# Varying an antibody Fv against a DUF6876 protein

The target is a DUF6876 domain-containing protein from the Bacteroidota/Chlorobiota group, possibly one domain of it: MNSAKEIKDNLNLFTGTEHYYQHPFGIMYTDGIKFLADSCACYWLIDAVASWQYDEKVKQEEFQVYKLKVNEDKSAILNIEDGNYNIIQTQEIDFTDFPLEEIQLWFTNNVLYLPSEH

The starting binder is an antibody Fv with a heavy chain (HC) and a light chain (LC): VH: EVQLVQSGAEVKKPGASVKVSCKASGYTFTGHIIHWVRQAPGQGLEWIGYIAPFNGQTTYARKFQGRVTMTADTSTSTVYMELSSLRSEDTAVYYCARYSYEAPTPFAYWGQGTLVTVSS VL: DVQVTQSPSSLSASVGDRVTITCRSSQSLTFKGVVADLSWYLHKPGKAPQLLIYEATTLASGVPDRFSGSGSGTDFTLTISSLQPEDFATYYCQQTFSLPLTFGQGTKVEIK

Here is the predicted structure of the unmutated complex.
């Protein structure tokens, strides 16, 4: 069984959250995001989202979409969208061992979510 | 393996500035936040602030606001912390430390420390 | 700002002793969840601090299981079940609940 497939299958089970977790930069995240971070060793992704809330363009958007895409060479791009598919900021990542080819996260009302938790 | 290698010890006079470097290797510099912490002789650990190299965001503890500037050079994977208007109370070992990686927000990786001595 | 205060400031102990150090936060470090944003470090002169415990109770990788953390809300404890020669050091708690990140003043564990 592929570890990435197992992670993806489990991500779909998060359809709401029982707990909220505090990030020191002042954002919150859900059970599904905590599972993702633990399973993929990607607390750096939560840190990135939290830091991007200080960017003038990003902080103006009430609803934000974070799309991480991992390339074949293990480089990655984190695109930040405004919910209308417009890219408003991009973070280039030289190398990651993130185990999924891609992931999408939503941010609104100061909470980072999996789309399935909406 | 993750390494944070800092510049060497410095001796400064009151009123001068110091700029300490922290060169990162063994991880993706543009994916992680770097913090600075110091320890004065006989004192505890004190958080100074952070820089996010990927977007230039910084936040400083109020005590250092106006005297500290943190910068990053992505081409060399190096962060810098500059402290100005030095006083004898600024004599300390200065550390860079990496924020989160595998775990929520603890500092698991530290530089070796840079002793800054401020004396007349 | 969130402050954390350690007790005691220092203690003397012998190899094999059980040691407890407490950390009290000026406000709860748990936000609508079960995870507390408190970490513990060991620090020896001339060396970088070493992470021991994060999320109040989780042992960091490579840390011996004689170290344990407990507590929630505002009151936290680090326990060393059987002190070893290499454990004589200064211990710090740190809150990571909100900026500015703050450390306790330290607890120096000395040879009796």

Numbering runs sequentially along each chain shown, without an antibody numbering scheme. Every structure and binding effect here comes from computation, and none was measured.

The site is rich in aromatic residues. The HC loops cover a helical stretch of the target, including Y43, W44, D47, S51, W52 and Y54, and extend to its Q91–F95 segment. The LC loops meet target Y20, Y21, Q22 and K34. Both chains touch the target loop carrying P24 and F25.

Each mutant is built from, and compared with, the incumbent, meaning the best design so far. At first that is the starting Fv.

## HC Y50N/Y101F

HC Y50, in CDR-H2, rests against target F25, while HC Y101, in CDR-H3, only grazes target A41 through W44. With asparagine and phenylalanine in their places, the Fv is predicted to bind far more weakly, and the pair is dropped.

No reliable pose emerges. Losing the ring beside target F25 is a plausible cause, but this mutant cannot separate the two substitutions.

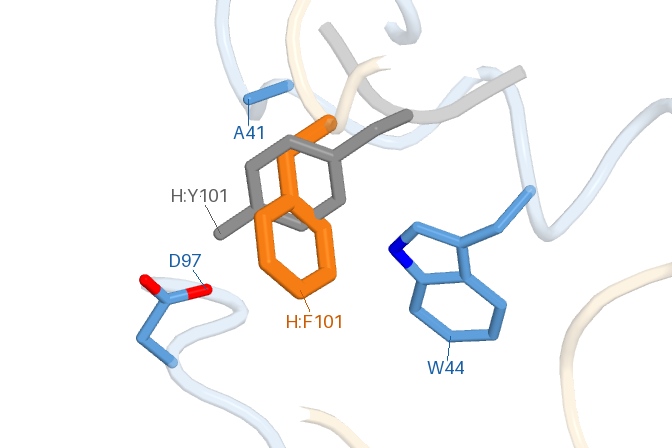
HC Y101F, overlaid on the incumbent's pose, with the old side chain gray, the new one orange, and target A41, W44 and D97 blue. In every panel, a dashed line is a polar contact in that particular model; some don't hold up in repeat predictions, and the text doesn't count them.

## HC H32Y

In CDR-H1, HC H32 lies against target W44. Tyrosine, a larger aromatic residue, leaves predicted binding about the same, so histidine stays.

The new ring also meets target W44, which suggests that either can supply the flat surface this tryptophan needs.

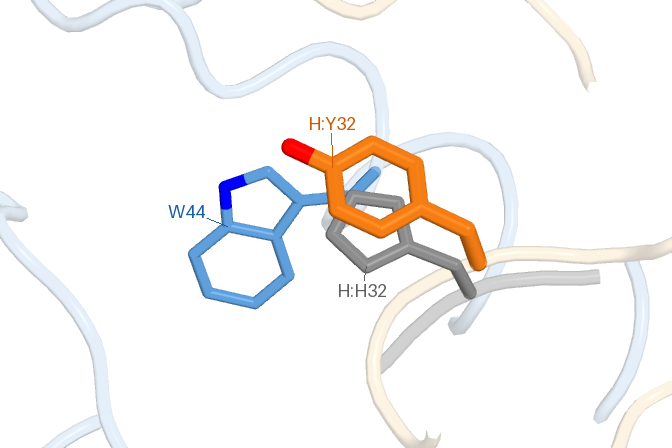
HC H32Y beside target W44.

## HC F54S

HC F54, in CDR-H2, nestles among target A48, S51, W52 and Q91. Replacing it with serine is computed to be highly unfavorable, and the incumbent stands.

The complex can no longer be modelled with confidence. A small polar side chain probably cannot replace the broad nonpolar surface that phenylalanine presses against the helix.

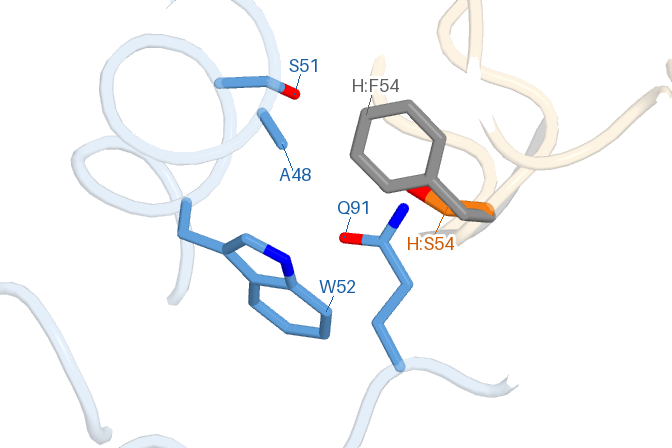
HC F54S, overlaid on the incumbent's pose, with target A48, S51, W52 and Q91.

## LC E55Y

LC E55, in CDR-L2, forms a salt bridge with target K34. The tyrosine mutant is predicted to bind much more weakly and is set aside.

Its pose is uncertain, but a neutral ring cannot keep the charge pairing. That loss is a likely cause, and the added bulk may contribute.

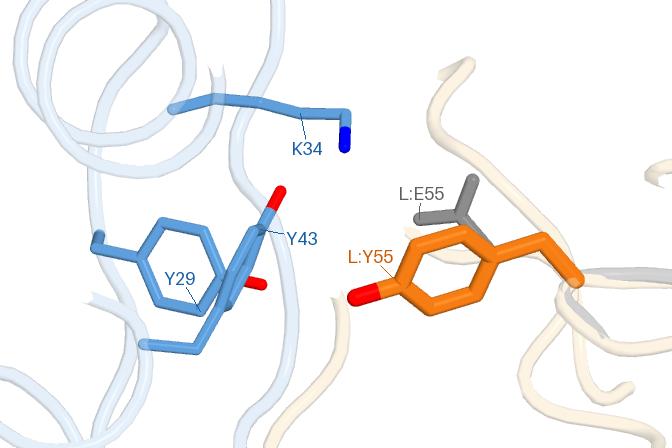
LC E55Y, overlaid on the incumbent's pose, near target Y29, K34 and Y43.

## HC F54H/P104S

Here histidine replaces HC F54 in its niche among target A48, S51, W52 and Q91, and serine replaces HC P104, a CDR-H3 residue that leans on target Y43. The combination is computed to be strongly unfavorable, so neither is kept.

There is no trustworthy pose to inspect. Histidine is smaller and more polar than phenylalanine, and serine lacks proline's rigid ring, so either change could be responsible.

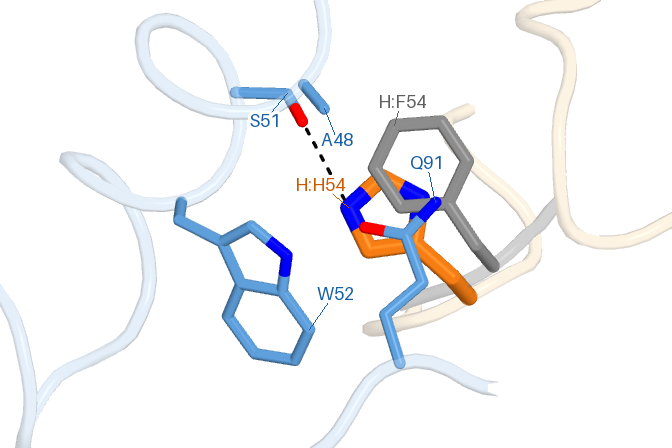
HC F54H among target A48, S51, W52 and Q91.

## HC T30Q/I33N

Both positions lie in CDR-H1. HC T30 hydrogen-bonds through its backbone to target Q91 and also bonds to the backbone of target E92, while HC I33 sits against target F25 and D47. Predicted binding is far weaker for the double mutant, which is discarded.

Its placement on the target is unresolved. Putting a polar amide beside target F25 may be costly, though that effect is not isolated here.

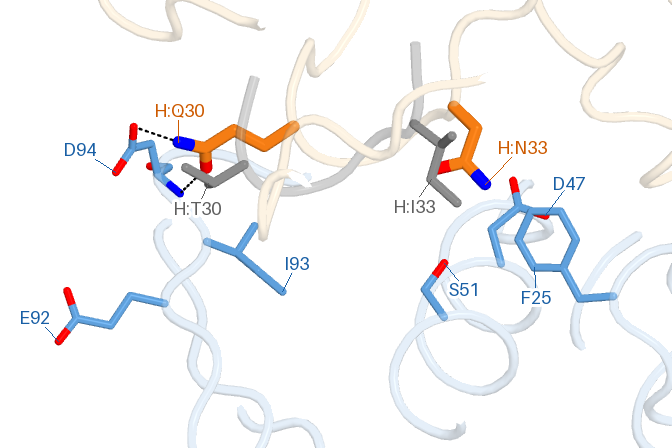
HC T30Q/I33N with target F25, D47, S51, E92, I93 and D94.

## LC K32G/S98R

LC K32, in CDR-L1, lies along target Y20, and LC S98, in CDR-L3, just brushes target P24. This mutant is predicted to bind more tightly and becomes the incumbent, carrying both substitutions forward.

The contacts do not explain the gain: glycine only skims target H19 and Y20, and arginine remains marginal to target P24. Glycine might let its loop settle differently, but neither substitution can be credited alone.

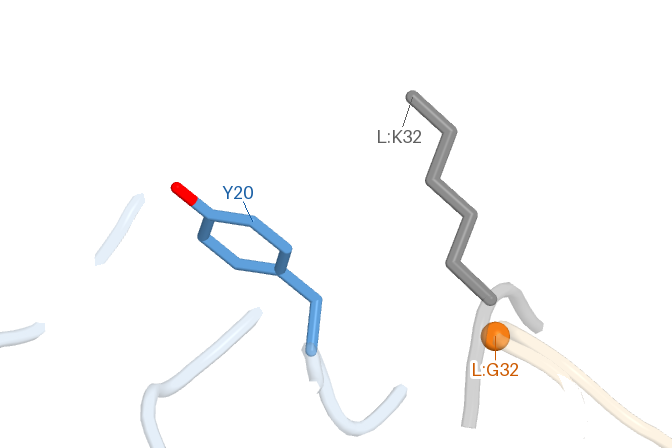
LC K32G beside target Y20.

## HC Q57L

HC Q57, in CDR-H2, contacts target Y54. Exchanging it for leucine is computed to be favorable, and HC L57 joins the incumbent.

Leucine keeps the contact with target Y54 and also reaches target D55. A nonpolar side chain probably suits the face of the tyrosine ring better than an amide does.

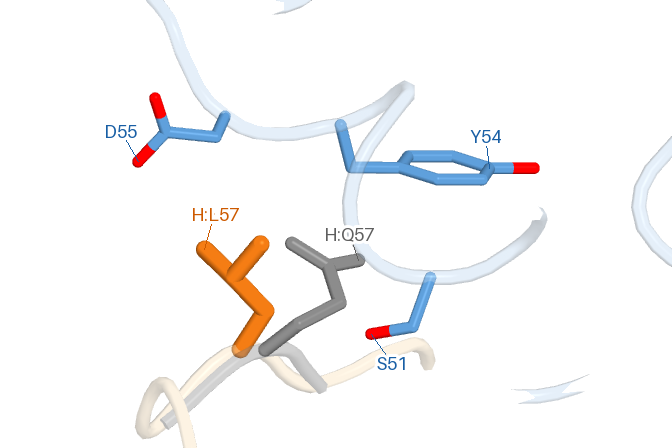
HC Q57L near target S51, Y54 and D55.

## LC F97V

LC F97, in CDR-L3, rests on target Q22 and hydrogen-bonds to it through the backbone. Shrinking it to valine makes little difference to predicted binding, and the substitution is not adopted.

Valine has only glancing contact with target Q22, H23 and P24, while LC V34 gains contact with target Y21. That gain may offset what is lost.

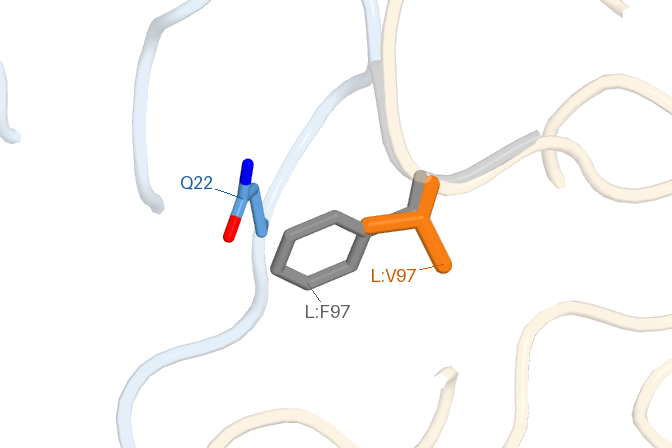
LC F97V beside target Q22.

## HC L57I

HC L57 touches target Y54 and D55, and isoleucine moves its branch point closer to the backbone. The change is computed to be roughly neutral, so leucine remains.

Isoleucine meets the same two residues. This spot seems to care more about nonpolar character than exact shape.

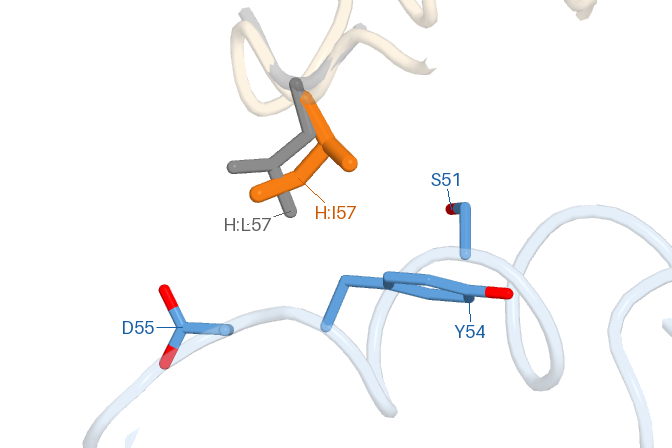
HC L57I near target S51, Y54 and D55.

## HC I33L

The reverse exchange comes at HC I33, the CDR-H1 residue against target F25 and D47. The leucine mutant is predicted to bind far more weakly, and isoleucine is retained.

Leucine still touches both partners, so the contacts alone do not account for the drop. Isoleucine's branching near the backbone may fit this space or support the loop in a way leucine cannot. Even an isomer can be a poor substitute.

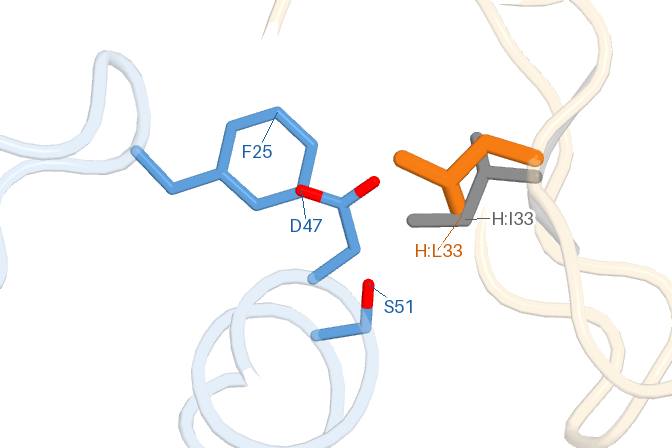
HC I33L with target F25, D47 and S51.

## HC G31Q

HC G31, in CDR-H1, has no side chain and makes only faint contact with target W44 and Q91. With glutamine there, the Fv is predicted to bind more tightly, and this mutant takes over as the incumbent.

Glutamine lies against target W44 and hydrogen-bonds to target T96. It probably fills unused space, its methylene groups covering the tryptophan while its amide finds a polar partner.

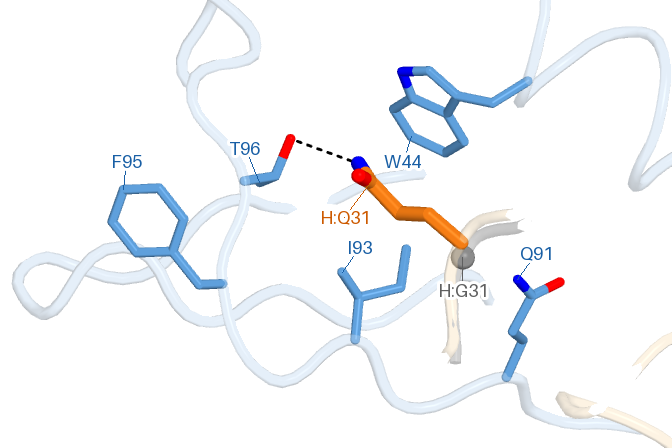
HC G31Q with target W44, Q91, I93, F95 and T96.

## HC A103G

HC A103, in CDR-H3, sits at the fringe of target Y43. Removing its methyl group leaves computed binding essentially unchanged, and alanine stays.

Glycine is just as peripheral to target Y43, suggesting that the methyl contributes little.

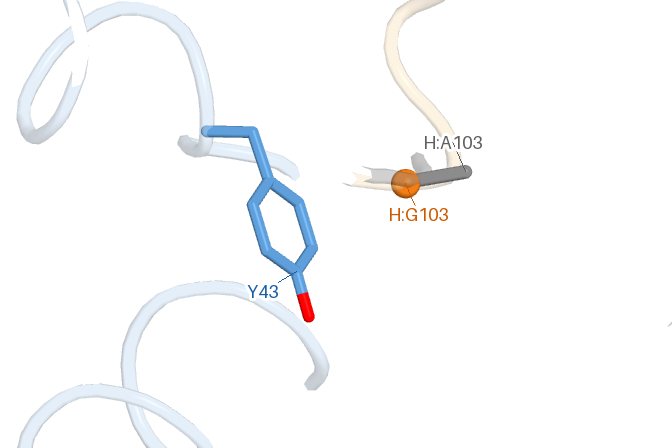
HC A103G beside target Y43.

## HC Y101I/LC F31H

HC Y101 lightly touches target A41, C42 and Y43. LC F31, in CDR-L1, contacts target Y20, Q22 and M28 in the incumbent. Together, isoleucine and histidine are predicted to bind about as well as the residues they replace, and neither is carried forward.

Isoleucine keeps the same slight contacts. Histidine sits against target Y21 and Q22 and hydrogen-bonds to the latter's backbone, possibly trading nonpolar contact for a polar bond of similar worth.

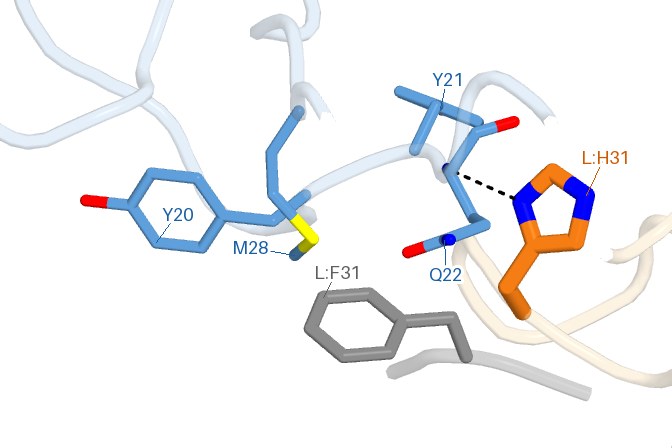
LC F31H with target Y20, Y21, Q22 and M28.

## HC T30K/LC F97L

HC T30 uses its backbone to hydrogen-bond to target Q91. LC F97 does the same with target Q22, which it also rests on. The paired substitutions are computed to be about neutral, leaving the incumbent in place.

Lysine preserves the bond to target Q91, as one might expect of a backbone interaction. Leucine still touches target Q22 but loses the hydrogen bond, with no evident net cost.

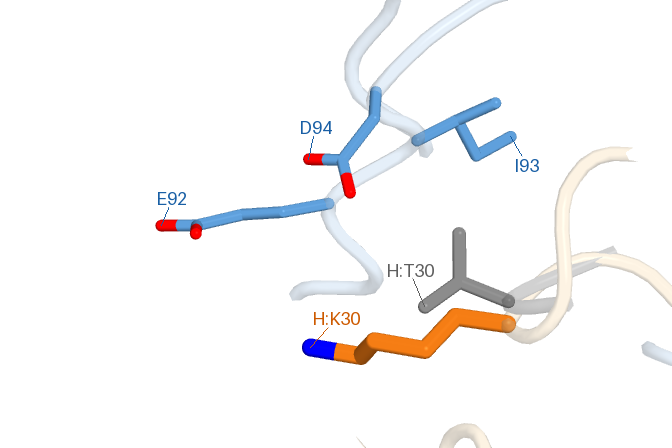
HC T30K near target E92, I93 and D94.

## HC T105Y/LC T96L

HC T105, in CDR-H3, sits against target P24, which LC T96, in CDR-L3, only grazes. Enlarging both is computed to be unfavorable, so the threonines stay.

Tyrosine contacts target H23, Y43 and D47 instead of P24, and leucine remains marginal. Meanwhile LC V34 and LC V35 lose their contacts with target H19 and Y21, respectively. The added bulk may shift CDR-L1 off the target, though the blame cannot be divided between the substitutions.

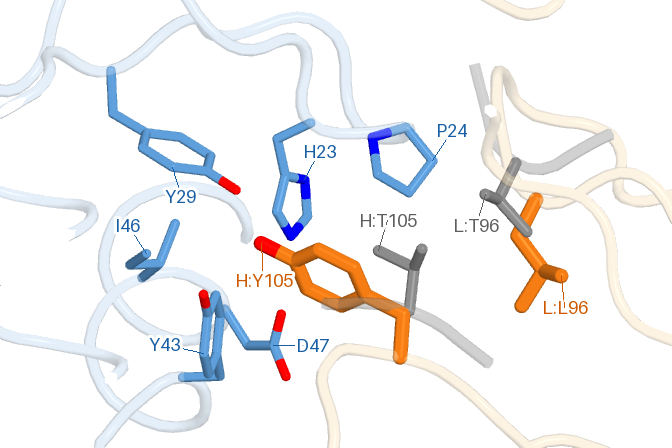
HC T105Y/LC T96L with target H23, P24, Y29, Y43, I46 and D47.

## HC Y50F

HC Y50 lies against target F25, and phenylalanine removes only its hydroxyl. Predicted binding hardly moves, and the incumbent keeps tyrosine.

The ring still meets target F25 and now touches target Y54, as does HC T59. The hydroxyl appears dispensable. That fits the idea that HC Y50N/Y101F suffers from losing the ring, without proving it.

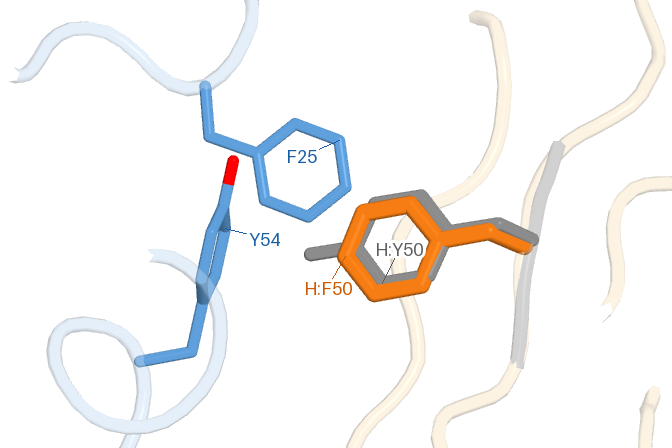
HC Y50F with target F25 and Y54.

## The best design: HC G31Q/Q57L with LC K32G/S98R

The top-ranked Fv of the series is: VH: EVQLVQSGAEVKKPGASVKVSCKASGYTFTQHIIHWVRQAPGQGLEWIGYIAPFNGLTTYARKFQGRVTMTADTSTSTVYMELSSLRSEDTAVYYCARYSYEAPTPFAYWGQGTLVTVSS VL: DVQVTQSPSSLSASVGDRVTITCRSSQSLTFGGVVADLSWYLHKPGKAPQLLIYEATTLASGVPDRFSGSGSGTDFTLTISSLQPEDFATYYCQQTFRLPLTFGQGTKVEIK

With these four substitutions, it is predicted to bind far more tightly than the starting Fv, and its interface is modelled with confidence.

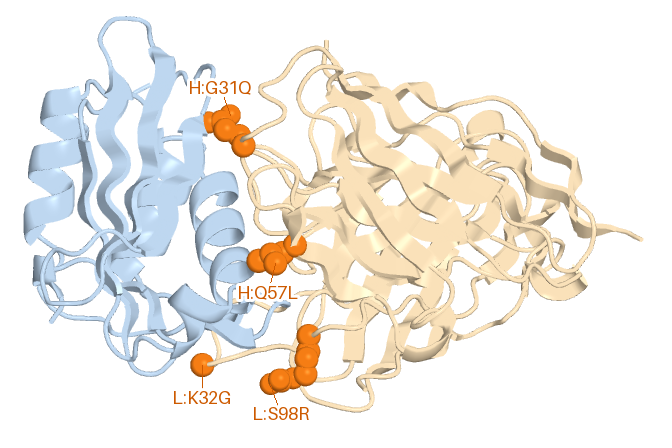
The whole final complex, with the target pale blue, the binder pale orange, and side chains that differ from the start as orange spheres.

## What this target wants from a binder

The predictions favor well-fitted nonpolar side chains against the target's helical stretch and its F25. The clearest cases are phenylalanine at HC 54, among target A48, S51, W52 and Q91, and isoleucine at HC 33, against target F25 and D47. They also favor glutamate at LC 55, opposite target K34.

Around those anchors, leucine or isoleucine at HC 57 suits target Y54, and glutamine at HC 31 links target W44 and T96. Either ring tried serves at HC 32 (histidine or tyrosine) and at HC 50 (tyrosine or phenylalanine). LC G32 and LC R98 are favored as a pair, for reasons the contacts leave open. HC 103 and LC 97 tolerate smaller residues, and HC 30, HC 101 and LC 31 each accept a substitution within a neutral double mutant.

The predictions argue against a small polar residue at HC 54, leucine at HC 33, and trading the LC 55 charge for tyrosine. Double mutants add less specific warnings about polar replacements at HC 33, HC 50 and HC 104, and about enlarging HC 105 and LC 96 together beside target P24, where new contacts come with losses elsewhere.